Engineer: How does a nanobody grip a helix whose small alanines offer little to hold, with acidic side chains close by? That is the problem on this 6-phosphogluconolactonase from Microbacteriaceae.

Target: MHFWFGDERWLPQGDPERNDTTVRAALLDHIELPAENVHAMGASDAGLSLDEAVAAYTAELAAHANGETGLPRFDITFLGVGPDGHVASLFPDSEGIRTMDAAVIPVRNSPKPPAERISLTLPVLNSSLRIWMVLAGPDKAFALGLALAGADRTEVPVAGIKGRKRTVFFIDREAAADVPENLRLSSY

Starting nanobody: EVQLVESGGGLVQPGGSLRLSCAASGRTSGIVLLGWFRQAPGKGRELVASIFARSGKIYYPDSVEGRFTISRDNAKRMVYLQMNSLRAEDTAVYYCAAILRNSRGIQYIYWGQGTQVTVSS

Predicted complex (target, then binder):
């Protein structure tokens, strides 16, 4: 089993705002997974620039490619969704959500702190067989409603998410407030 | 656009050495990473050495650490892989790769066509 990250905050190793810090504490430290199978994105204190860390992750993806796509075969991807509808670090109206011809990008102007991040692009996320999106709390309800209604992905990035076989939304009651009941079990 | 051409592959006995070369031509401004990958028949691609253009940091996986050395000559636009103490499991096609950042900040990976290394008695 290989574990990959969809995005990461450009912060020192161990910072509580890094995704790998949270995922290690919540999951990875509690299972027997070889360390070489955990593909974390670079930290700001590891001696690489942001561009170098992006290149390192691009090379790591290429080193696990299945030969056809230049990418690993992603069986399942887990995504959170922001109140603005962003996924990974692909924000509304950003160059990032529009980037379709690269696998990994630096983000330098995130509207949420920290400003600098590393993100997979939409084509890489959508190369996953299954995408499971987890949305909790009422601040997600509007973006989810717009995405299900077919909003443009550059304005509502979650609207552009589609797994190759299945897309599933795991939502709580408050996040579902603007979704008709018959759509709360839908998939893409 | 950059073109990469590998050379120096061949047949070598176990314990022997080879030096691979990669000539870069075309637009080489904006290089972020230079590296060597290998792929054996029926196996996945493996990164075996890389060097970052700005920081100069070098990476090797455990499987080749101490045996392989990456180097570059910026003036000649060359990347080298010195392979010592070769083993049968090092048999593969070796690919030079470069990751370049374009004027918009988007990074792309470019591949050479590969050179065969065969380690056999």

Analyst: Every structure and outcome here is computed, and none comes from an assay. Numbering runs sequentially along each chain, without an antibody scheme.

Engineer: Does the binder's V32Y mutant bind less well than the starting design?

Analyst: Yes, far less well, by prediction. V32 in CDR1 rests against target E52 and A55. The mutant has no reliable pose, perhaps because tyrosine is too bulky there.

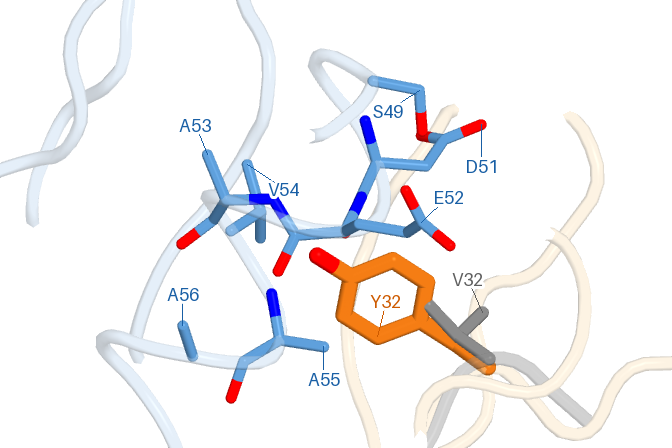
V32Y laid onto the earlier pose near target E52 and A55, with the old side chain gray, the new orange and the target blue. These views use one predicted model apiece and draw its polar contacts as dashes; the description keeps to bonds found in a majority of the models.

Engineer: Where does K57W stand against the starting design?

Analyst: Far behind in predicted binding. K57 in CDR2 lies against target L48. With tryptophan the binder cannot be placed confidently; a rigid ring may not fit where a flexible chain does.

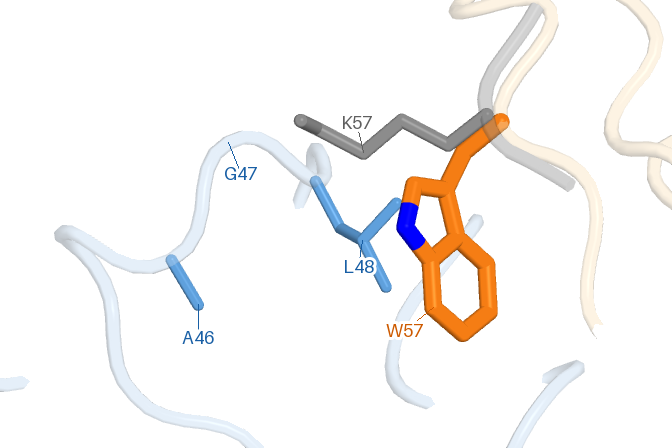
K57W beside target A46, G47 and L48.

Engineer: Should F52G with R101Y bind worse?

Analyst: Yes, much worse, with no dependable pose predicted. The binder's F52 in CDR2 covers target L48, E52 and A56, while R101 in CDR3 forms a salt bridge with target D51. Losing either the ring or the charge could be responsible.

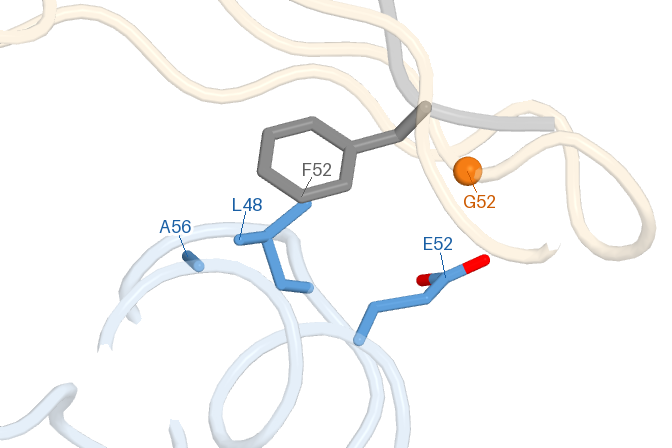
F52G beside target L48, E52 and A56.

Engineer: With L34V and R54T, is the complex more or less stable?

Analyst: More stable in the model, so this becomes the current lead. Binder position 34 in CDR1 has no lasting target contact either way. Position 54 in CDR2 keeps its backbone hydrogen bond to target E52, which needs no arginine. These contacts do not explain the gain, and neither edit can take sole credit.

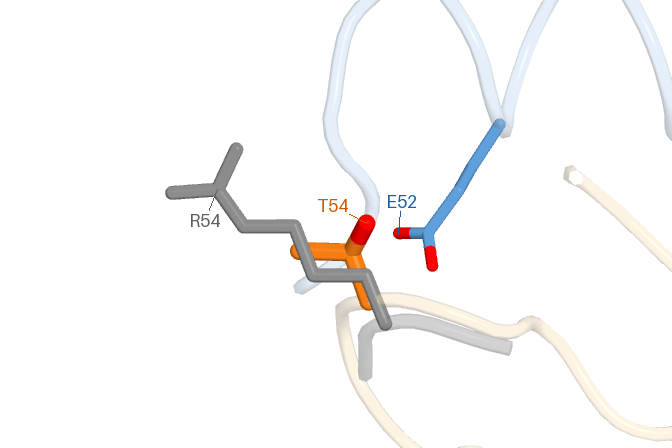
R54T beside target E52.

Engineer: Suppose G56A goes in. What happens to binding?

Analyst: Predicted binding stays about level, and the current lead stays. G56 in CDR2 only grazes target E52, and alanine makes no persistent contact, so a methyl group seems tolerated but unhelpful.

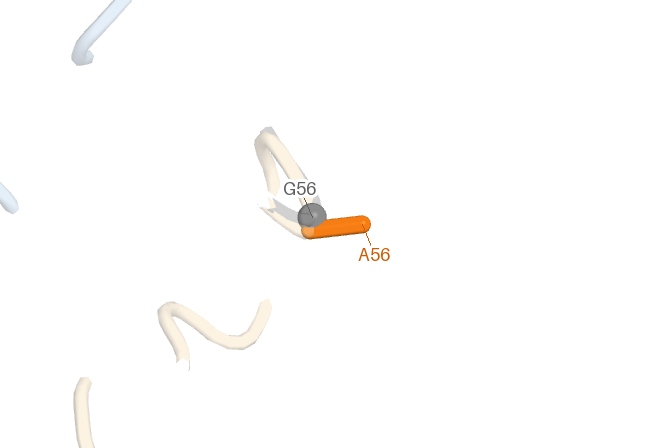
G56A, with no target residue close enough to draw.

Engineer: Categorise S55M with G56Y: affinity-enhancing, reducing or neutral?

Analyst: Strongly affinity-reducing, as computed. The binder's S55 in CDR2 hydrogen-bonds to target E52 through both backbone and side chain. Methionine lacks that hydroxyl, and tyrosine may crowd the neighbouring glycine's spot. No convincing pose emerges to separate these effects.

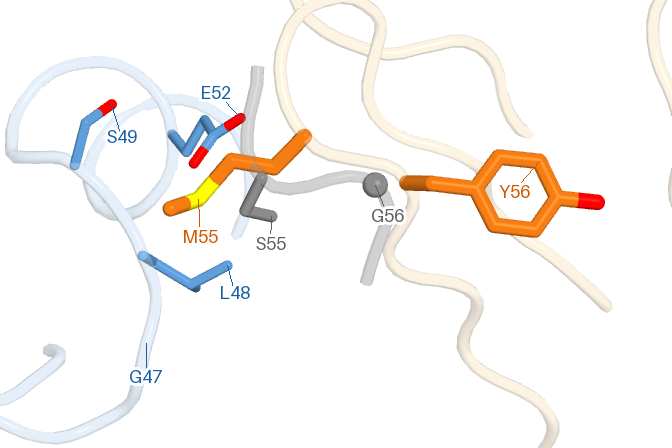
S55M and G56Y near target G47, L48, S49 and E52.

Engineer: Does T54S with I106V bind less well than the current lead?

Analyst: Yes, far less well in the prediction, with no settled pose. The binder's T54 bonds to target E52 through its backbone, and I106 in CDR3 merely brushes target E95, T99, D101 and A102. Each edit removes just one carbon, and the contacts leave so large a drop unexplained.

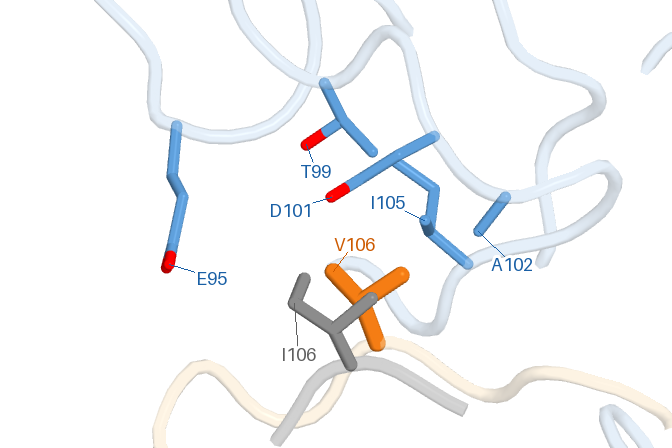
I106V near target E95, T99, D101 and A102.

Engineer: Where does F52I with R101T stand?

Analyst: Behind the current lead in predicted binding. Isoleucine still meets target L48 and E52 but misses A56, and threonine gives up the salt bridge to target D51. Binder L33 gains contact with target A59, but binder V32 loses target D51, binder K57 loses target G47, and binder S55 loses a hydrogen bond to target E52. The pair seems to loosen the wider interface.

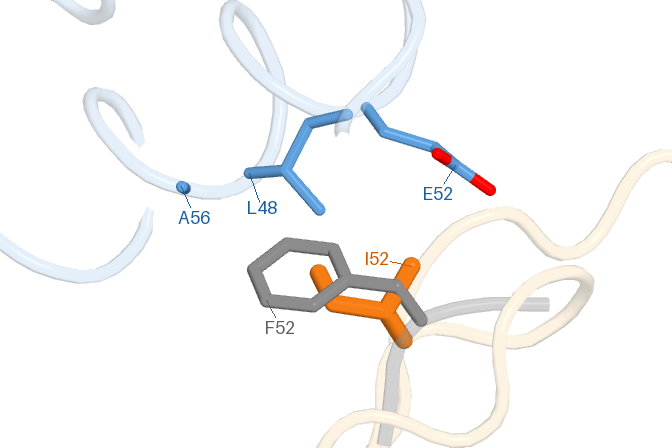
F52I beside target L48, E52 and A56.

Engineer: Should Y108K bind worse than the current lead?

Analyst: No, it is predicted to bind better, and it takes over as the current lead. Y108 in CDR3 leans on target D101 and hydrogen-bonds to it. Lysine keeps the packing and forms a salt bridge, so a well-placed positive charge probably suits this loop aspartate better.

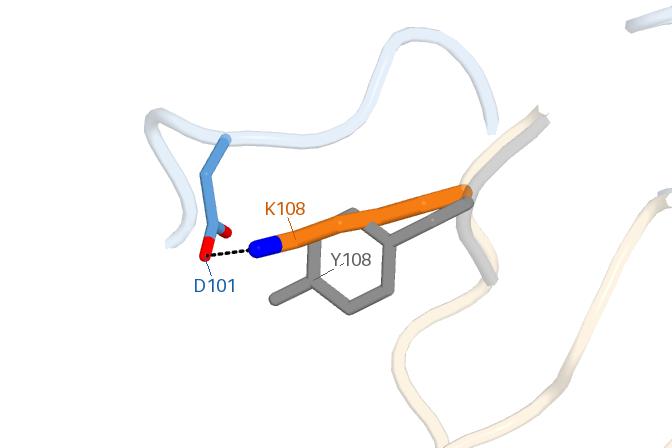
Y108K beside target D101.

Engineer: Would F52S make the complex more or less stable?

Analyst: Much less stable, as modelled, with no trustworthy pose. This lone edit isolates the binder's F52: small, polar serine presumably cannot replace the ring's coverage of target L48, E52 and A56.

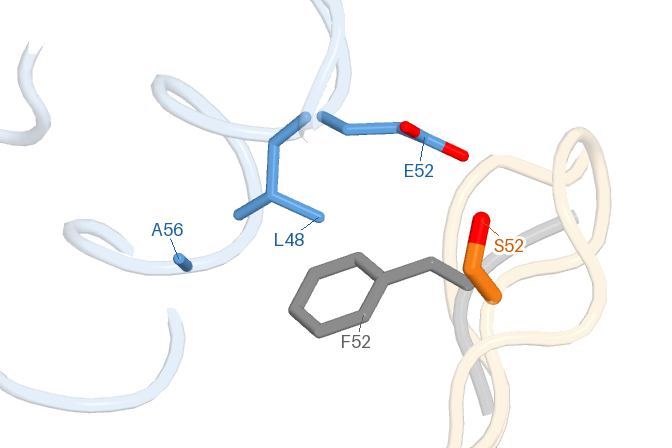
F52S laid onto the earlier pose near target L48, E52 and A56.

Engineer: What happens to binding with A53D and S103D?

Analyst: Predicted binding increases, and both edits join the current lead. Binder position 53 in CDR2 only skims target E52 before and after, and position 103 in CDR3 has no stable contact in either form. The contacts offer no explanation for the gain, or for which aspartate matters.

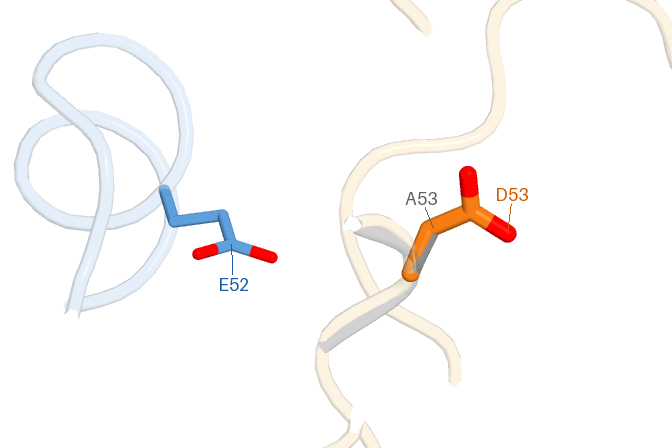
A53D near target E52.

Engineer: How would you categorise F52E with K57Q?

Analyst: Sharply affinity-reducing, by prediction. The binder's new glutamate touches target L48 and E52 but loses A56, and sits close to the like charge of target E52. Glutamine keeps target L48 but loses G47. Repulsion and reduced packing may both contribute.

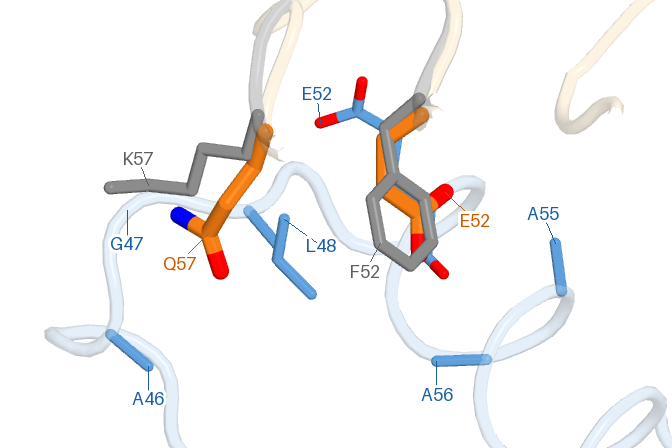
F52E and K57Q near target G47, L48, E52 and A56.

Engineer: Does K57R with Q107E bind less well than the current lead?

Analyst: Yes, far less well, and the model finds no firm pose. Binder K57 lies against target G47 and L48, where arginine is bulkier. Q107 in CDR3 nestles against target V54 and A55 and hydrogen-bonds to the backbone of target D51 and A55. Glutamate lacks its amide donor and brings negative charge near D51, though either edit could be at fault.

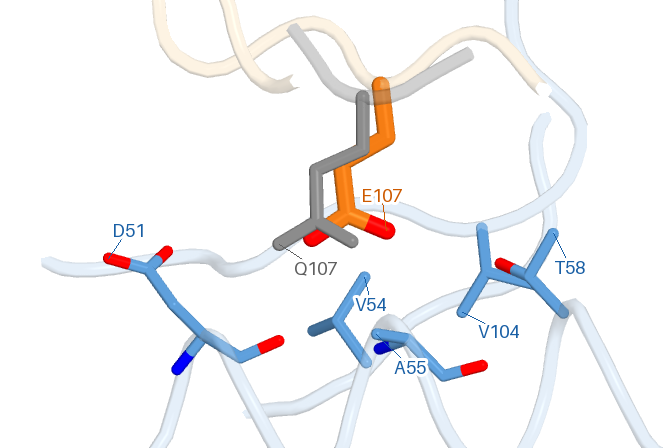
Q107E laid onto the earlier pose near target D51, V54, A55 and T58.

Engineer: Where does V32R with R101H stand?

Analyst: Far behind the current lead in predicted binding, with its placement uncertain. Binder V32 fits against target D51, E52 and A55, where arginine may be too large despite its complementary charge. Histidine, shorter and mostly neutral, is unlikely to preserve the binder's R101 salt bridge to target D51.

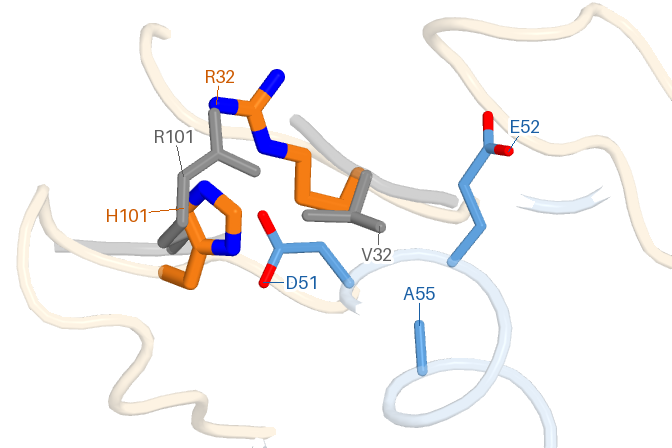
V32R and R101H near target D51, E52 and A55.

Engineer: Should F52I with K108R bind worse?

Analyst: Yes, much worse, as computed. Isoleucine again misses target A56. Arginine hardly reaches target D101 and loses the salt bridge, so charge alone seems insufficient. Binder T54 and S55 each lose a hydrogen bond to target E52, and binder V32 loses target D51. The blame cannot be divided between the edits.

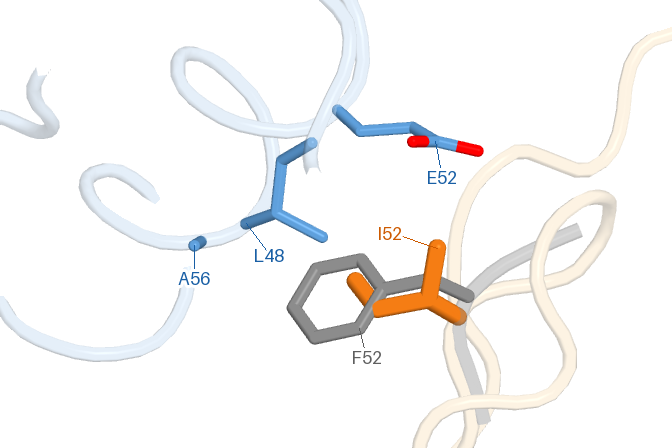
F52I beside target L48, E52 and A56.

Engineer: Which design is best overall?

Analyst: The one carrying L34V, A53D, R54T, S103D and Y108K. It has a confidently modelled interface and is predicted to bind far better than the start.

Final nanobody: EVQLVESGGGLVQPGGSLRLSCAASGRTSGIVLVGWFRQAPGKGRELVASIFDTSGKIYYPDSVEGRFTISRDNAKRMVYLQMNSLRAEDTAVYYCAAILRNDRGIQKIYWGQGTQVTVSS

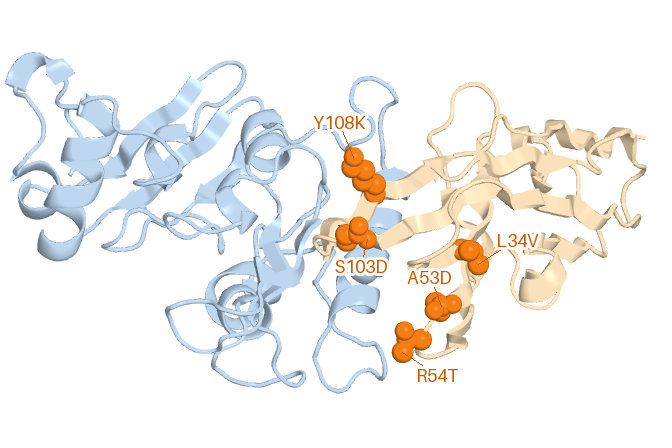
The final complex, with the target pale blue, the binder pale orange and the changed side chains as orange spheres.

Engineer: What does this target want from a binder?

Analyst: The predictions favor nonpolar cover for the helix: aromatic F52 over target L48, E52 and A56, and compact V32 against target A55. Binder L33, F37, I99 and W111 extend that cover between target A55 and A63, though no edit probes them.

They also favor precisely placed polar partners: the binder's T54 backbone and S55 for target E52, R101 for target D51, Q107's amide for the helix backbone, and K108 for target D101. Of these, only K108 is supported by an isolated edit.

They disfavor bulk at binder positions 32 and 57, and small or polar replacements for F52. Acidic residues at binder positions 52 and 107 appear only in pairs that fare poorly, while aspartates at the peripheral 53 and 103 are accepted. Even conservative swaps deserve caution here.